The target was a DUF3892 domain-containing protein from Enterobacteriaceae.

Target sequence: MSTYYVYAVHYDSTHSHIEQLKVAQNGCSFIYWSRQEVVNRIYRRTDEFITAVATGNGNYERGALVIIDPVDGIYYLKTVADWTTRDNLGSLPEY

Starting nanobody, numbered sequentially along the chain: QVQLVESGGGLVQAGGSLRLSCAVSGRTFSVANVGWFRQAPGKEREFVAGINLLIGRLYVADSAKGRFTISRDNAKNSVYLQMDSLKPEDTALYYCAAITIYSRYSSNLADAVDYWGQGTQVTVSS

All structures and outcomes below came from computer predictions, and none was measured in an experiment.

## Design 1: Asn33→His

Asn33→His, in the nanobody's CDR1, came out behind the starting sequence in the prediction. Asn33 had hydrogen-bonded to the backbone of target Ala81 and rested against Asp82 and Trp83. The variant could not be placed reliably, but a bulkier ring may have been unable to reproduce that snug polar fit. The starting sequence remained the template, the best design so far and the base for the next substitution.

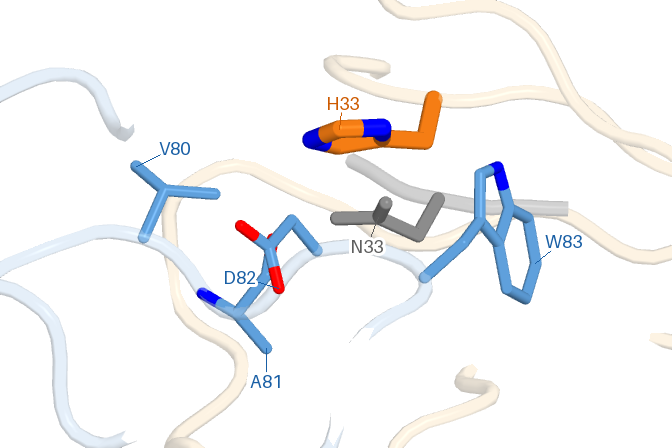
Asn33→His near target Ala81, Asp82 and Trp83, with the old side chain in gray, the new one in orange and target residues in blue. The close-ups each come from a single predicted structure, whose polar contacts are dashed; some don't hold up in repeat predictions, and the text doesn't count them.

## Design 2: Tyr105→Trp

With Tyr105→Trp in CDR3, predicted affinity was about the same, and the template stayed. Tyr105 had hydrogen-bonded to target Thr79, Asn88 and the Val80 backbone while lying along the loop that runs to Asp87. The tryptophan variant's pose was uncertain, so the tie did not show that the larger ring could make equivalent contacts.

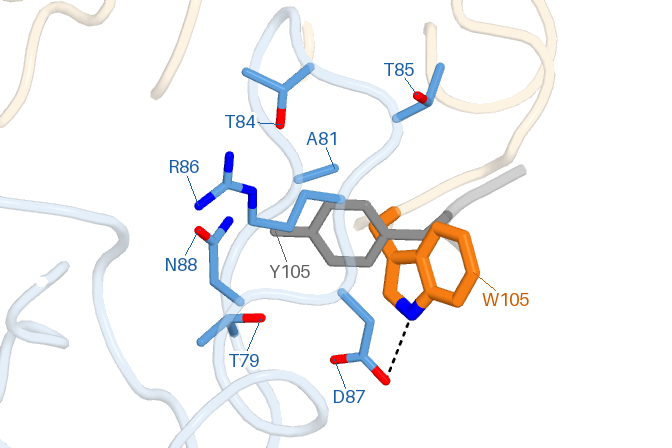
Tyr105→Trp with target Thr79, Arg86, Asp87 and Asn88.

## Design 3: Asn52→Tyr

The CDR2 substitution Asn52→Tyr finished level with the template in silico and was not kept. Asn52 had only grazed target Asp82, whereas tyrosine reached Ala64, Val80 and Asp82 and hydrogen-bonded to the Leu65 backbone. Binder Ile55 also gained contact with Ala64.

Those gains may have been offset nearby. Binder Asn33 and Ile99 lost their packing against target Asp82, binder Leu54 lost target Val80, and binder Arg57 ended up near the similarly charged target Arg86.

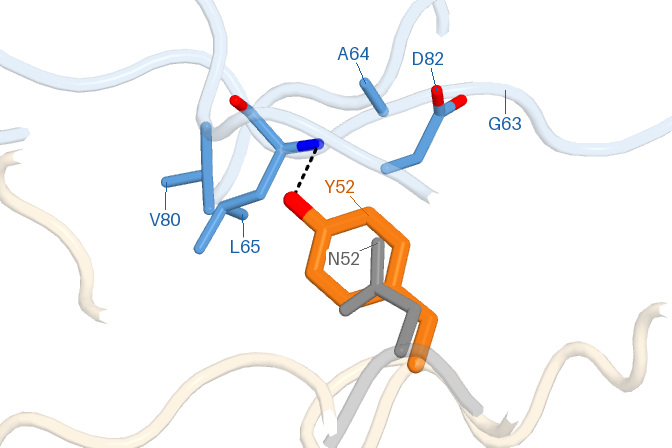
Asn52→Tyr beside target Ala64, Leu65, Val80 and Asp82.

## Design 4: Thr100→Tyr

Thr100→Tyr, in CDR3, underperformed in silico and was dropped. Threonine had made only glancing contact with target Val80. With no dependable model of the variant complex, the cause remained unclear.

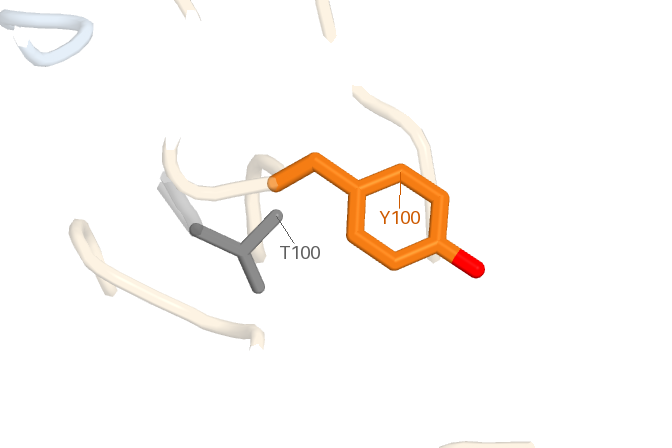
Thr100→Tyr, with no target residue close enough to be drawn.

## Design 5: Asn33→Leu

Predicted affinity was lower for Asn33→Leu, so the template stood. Leucine is close to asparagine in size, but its side chain cannot hydrogen-bond to the backbone of target Ala81. Although the pose was unreliable, this result and the histidine one suggested that the position needed both the shape and the polarity of an amide.

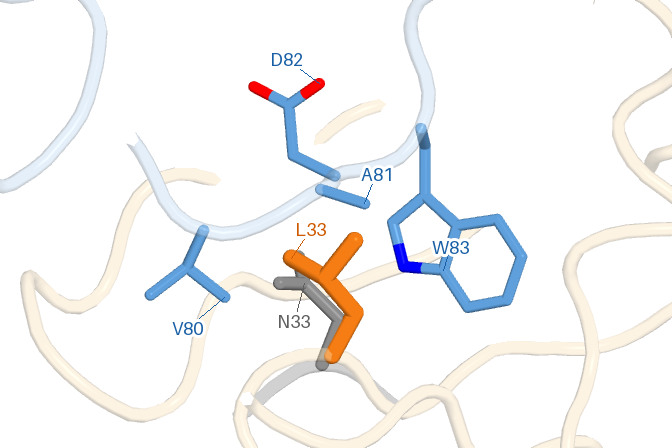
Asn33→Leu laid onto the template's pose, near target Ala81, Asp82 and Trp83.

## Design 6: Tyr102→Asp

Tyr102→Asp, in CDR3, came out far ahead in the prediction and became the template. Tyrosine had just brushed target Lys78, and aspartate made no lasting contact with the target. The visible gains were in CDR2, where binder Ile55 picked up a backbone hydrogen bond to target Arg62 and contact with Ala64.

A negative charge near a lysine could have helped, but no stable salt bridge appeared, and the local contacts did not explain so large an effect.

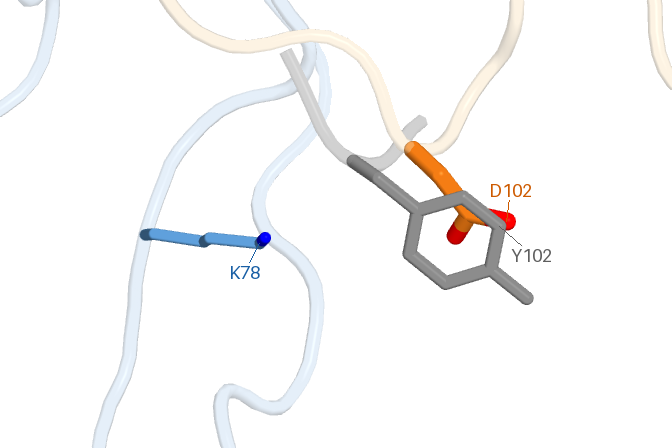
Tyr102→Asp and target Lys78.

## Design 7: Ile101→Tyr

Next door in CDR3, Ile101→Tyr gave a much lower predicted affinity and was discarded. Both side chains lay against target Val80, so the larger ring found no new partner. Meanwhile, binder Ile55 lost its backbone hydrogen bond to target Arg62, hinting that the added bulk shifted how the nanobody sat.

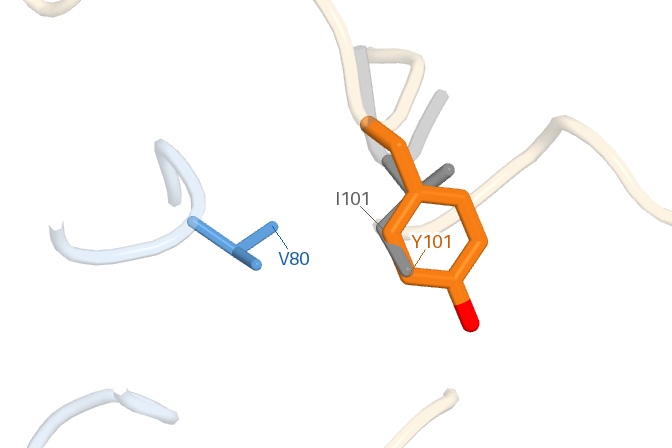
Ile101→Tyr next to target Val80.

## Design 8: Asn33→Asp/Tyr59→Trp

The pair Asn33→Asp/Tyr59→Trp, spanning CDR1 and CDR2, fell far behind the template in the prediction and was not kept. Asn33 had bonded to the target's Ala81 backbone, while Tyr59 had hydrogen-bonded to target Asp82 and leaned against Trp83 and Thr84.

Aspartate would put a negative charge beside Asp82, and tryptophan would remove the hydroxyl suited to bonding with it. Either could have hurt, but the pose was uncertain and neither substitution was tried alone.

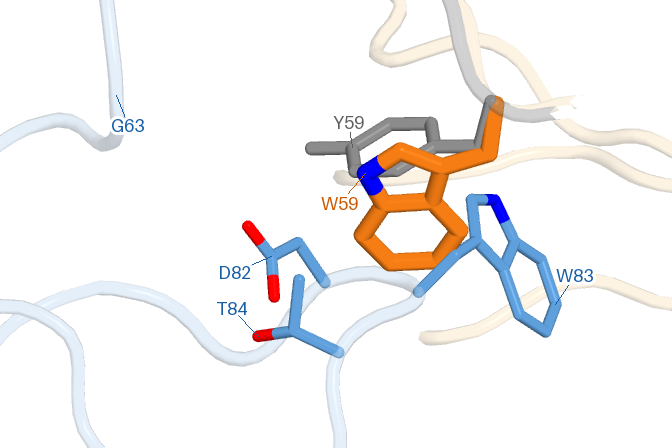
Tyr59→Trp laid onto the template's pose, with target Asp82, Trp83 and Thr84.

## Design 9: Ile55→Ser

Ile55→Ser, in CDR2, underperformed by a wide margin in silico, leaving the template unchanged. Isoleucine had nestled against target Ile50, Arg62, Gly63 and Ala64. Serine kept the backbone hydrogen bond to Arg62 and added a bond to the Gly63 backbone, but its packing shrank to Ala64 alone.

Binder Arg57 also lost its salt bridge to target Asp82 and its hydrogen bond to the Gly63 backbone. Serine was probably too small to fill the site and steady this part of the loop.

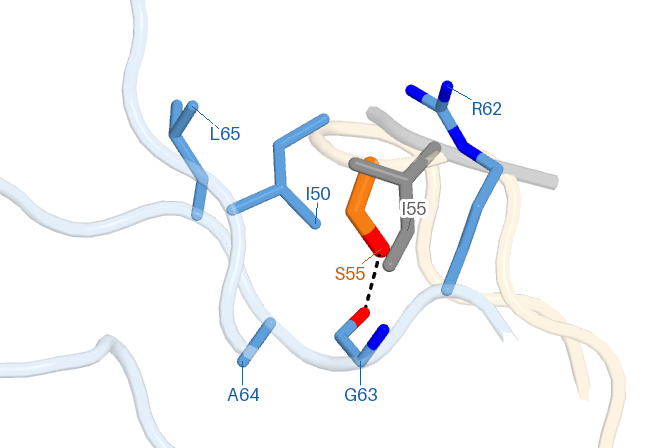
Ile55→Ser among target Ile50, Arg62, Gly63 and Ala64.

## Design 10: Tyr105→Phe

For Tyr105→Phe, predicted affinity was far lower, and the template was retained. Removing just the hydroxyl cost the hydrogen bonds to target Thr79, Asn88 and the Val80 backbone, and the ring touched only Arg86 and Asp87. Binder Ile55 also lost its contacts with target Arg62, Gly63 and Ala64.

The hydroxyl seemed to anchor a ring of this size. Tryptophan's earlier tie left open whether a larger ring, with its own hydrogen-bond donor, could compensate.

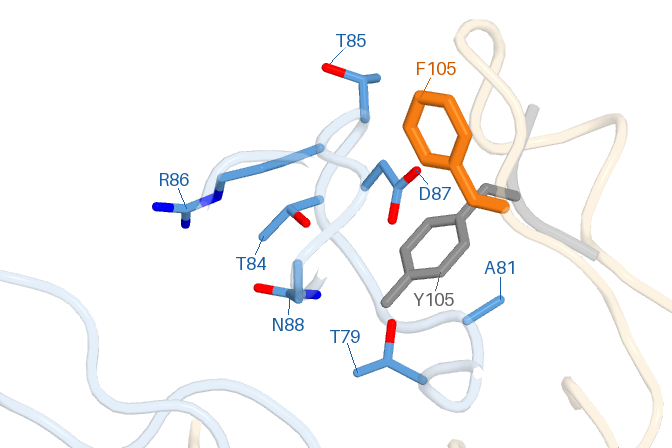
Tyr105→Phe with target Thr79, Arg86, Asp87 and Asn88.

## Design 11: Gly50→Ala/Tyr105→Arg

Combining Gly50→Ala in CDR2 with Tyr105→Arg put the design far behind in the prediction, and both substitutions were dropped. Binder Gly50 had sat at the edge of target Trp83, where even a methyl group might crowd the ring. Arginine gave up Tyr105's aromatic surface and brought positive charge toward target Arg86. No trustworthy pose emerged, and the two effects could not be separated.

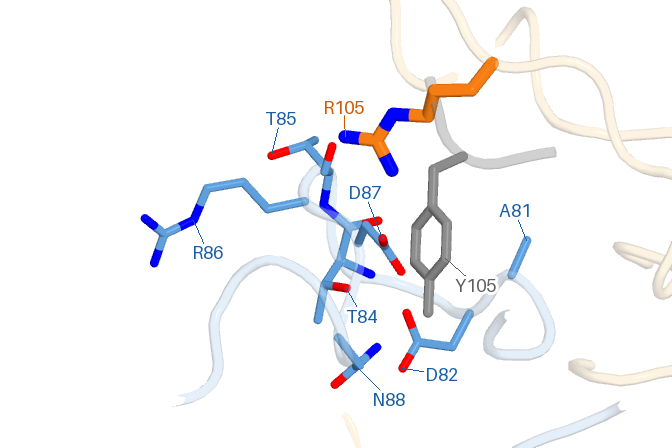
Tyr105→Arg laid onto the template's pose, near target Asp82, Arg86, Asp87 and Asn88.

## Design 12: Ile99→Leu

Ile99→Leu, in CDR3, strongly outperformed the template in silico and replaced it. Isoleucine had touched target Ala81, Asp82 and Trp83. Leucine kept only Asp82 and Trp83, but binder Tyr105 gained a hydrogen bond to Asp82.

Leucine is just as hydrophobic but branches one carbon farther from the backbone. That shape may have let the target loop settle more comfortably against CDR3.

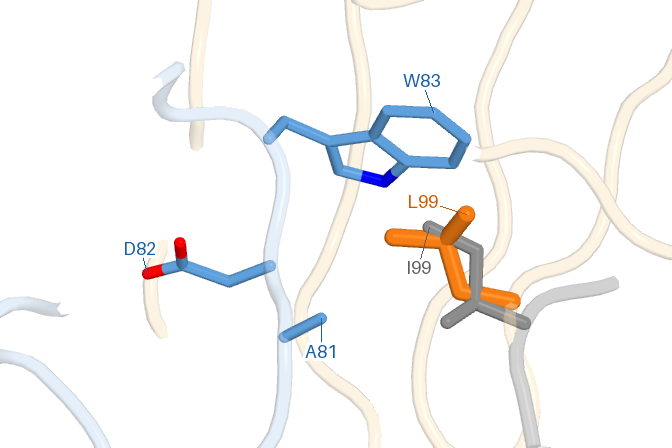
Ile99→Leu beside target Ala81, Asp82 and Trp83.

## Design 13: Ser107→Asp

Ser107→Asp, also in CDR3, lowered predicted affinity and was set aside. Serine and aspartate both merely skimmed target Thr85, so the contacts offered no explanation. The added charge formed no salt bridge with nearby target Arg86.

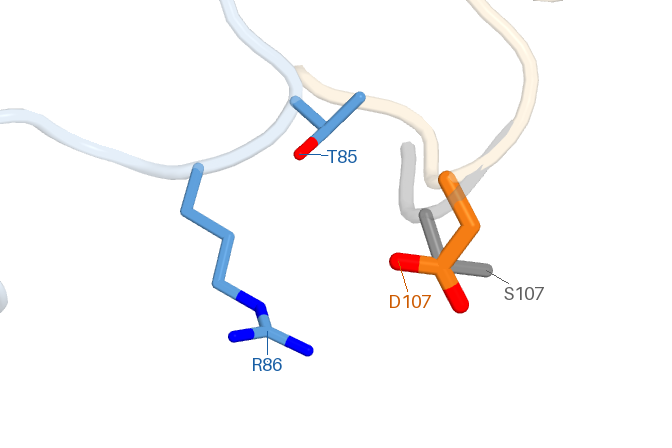
Ser107→Asp near target Thr85 and Arg86.

## Design 14: Leu99→Arg/Tyr105→Phe

Leu99→Arg/Tyr105→Phe came out far behind in the prediction, and the template held. Arginine stayed against target Trp83 and traded leucine's packing with Asp82 for a hydrogen bond to its backbone, without forming a salt bridge. Phenylalanine lost all of Tyr105's hydrogen bonds and touched only target Thr85 and Asp87. In CDR2, binder Ile55 lost contact with target Arg62 and Gly63, and binder Arg57 with Gly63.

Tyr105→Phe had been very costly alone on the previous template, so arginine's own effect could not be judged.

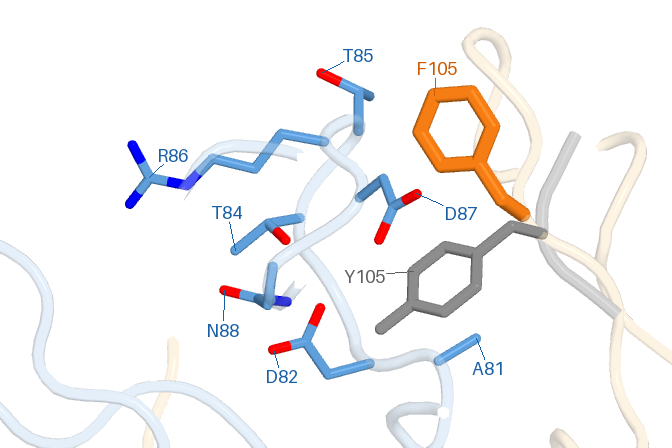
Tyr105→Phe with target Asp82, Thr85, Asp87 and Asn88.

## Design 15: Phe29→Ser/Ile55→Thr

Predicted affinity was higher with Phe29→Ser/Ile55→Thr, which became the template. Position 29, in CDR1, had no persistent target contact before or after. Thr55 kept isoleucine's contacts with target Ile50, Gly63 and Ala64, exchanged Arg62 for Leu65, and hydrogen-bonded to the Gly63 backbone. Binder Arg57 gained packing against target Val53 and Arg62.

Threonine offers serine's hydroxyl along with a branch like isoleucine's, which could explain why it kept packing that serine had lost. Since the substitutions came together, however, neither could be credited alone.

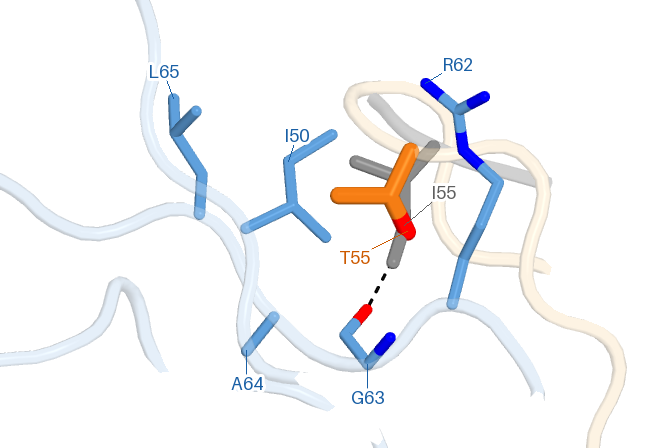
Ile55→Thr among target Ile50, Gly63, Ala64 and Leu65.

## Design 16: Asn52→Ser

Asn52→Ser underperformed badly in silico and was not carried forward. Asparagine had lightly touched target Gly63, Ala64 and Asp82, while the shorter serine made no sustained contact. Since tyrosine had been tolerated in the starting sequence, the position may have needed enough length to reach the target. Still, such faint contacts hardly accounted for the size of the drop.

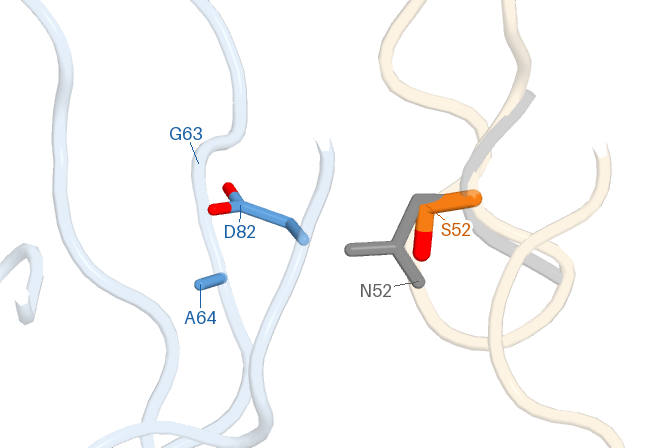
Asn52→Ser near target Gly63, Ala64 and Asp82.

## Design 17: Leu99→Phe/Ser103→Glu

The CDR3 pair Leu99→Phe/Ser103→Glu had a far lower predicted affinity, so the template stayed. Leu99 had fitted against target Asp82 and Trp83, and Ser103 had been at the fringe of target Ala81. Both replacements were larger, and glutamate added negative charge near an acidic target loop. Crowding or repulsion was plausible, but the pose was too uncertain to implicate either substitution.

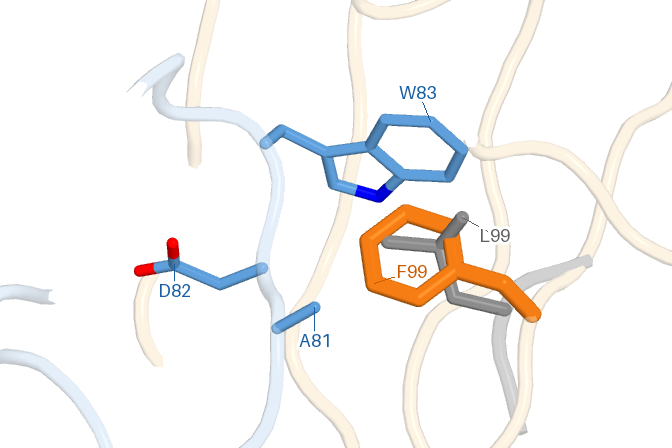
Leu99→Phe laid onto the template's pose, beside target Ala81, Asp82 and Trp83.

## Design 18: Leu99→Gln

Leu99→Gln landed far behind the template in the prediction and was dropped. Glutamine stayed against target Trp83 but lost leucine's contact with Asp82 and gained no hydrogen bond. A polar amide probably paid a price for shedding water at a site that suited a compact hydrophobic side chain.

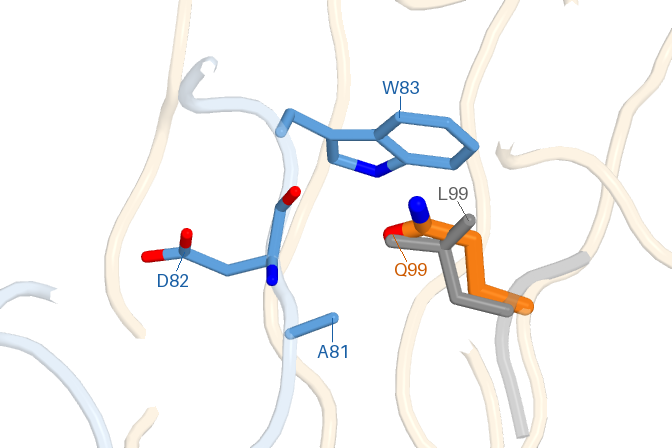
Leu99→Gln beside target Ala81, Asp82 and Trp83.

## The resulting design

The best overall was design 15, which carried Phe29→Ser/Ile55→Thr/Ile99→Leu/Tyr102→Asp. It came out far ahead of the starting nanobody in the prediction, with a confidently modelled interface.

Final sequence: QVQLVESGGGLVQAGGSLRLSCAVSGRTSSVANVGWFRQAPGKEREFVAGINLLTGRLYVADSAKGRFTISRDNAKNSVYLQMDSLKPEDTALYYCAALTIDSRYSSNLADAVDYWGQGTQVTVSS

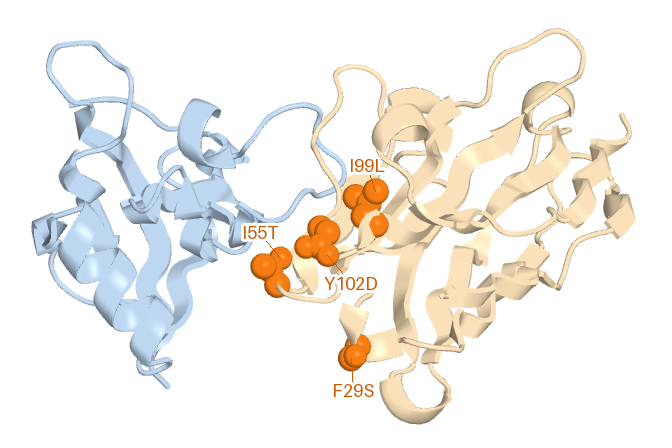
The final complex, with the target in pale blue, the nanobody in pale orange and side chains that differ from the start as orange spheres.

## What this target wants

The predictions favored a binder that wrapped the target loop from Val80 to Asp87. Target Trp83 was surrounded by binder Phe37, Phe47, Leu99, Leu109 and Val113 and hydrogen-bonded to the Val34 backbone. Of these positions only 99 was varied, and there leucine did best. Target Asp82 called for polar partners, with a salt bridge from binder Arg57 and hydrogen bonds from Tyr59 and Tyr105. Binder Tyr105 also bonded to target Thr79, Asn88 and the Val80 backbone, while Asn33 supplied a small amide for the Ala81 backbone.

On the neighboring target patch of Ile50 and Gly63 to Leu65, the models favored a branched side chain at binder position 55, with threonine in the best design and Leu54 alongside. At the periphery they preferred aspartate to tyrosine at 102, for unclear reasons.

The predictions argued against phenylalanine at binder position 105, histidine or leucine at 33, serine at 52 or 55, glutamine at 99, tyrosine at 100 or 101, and aspartate at 107.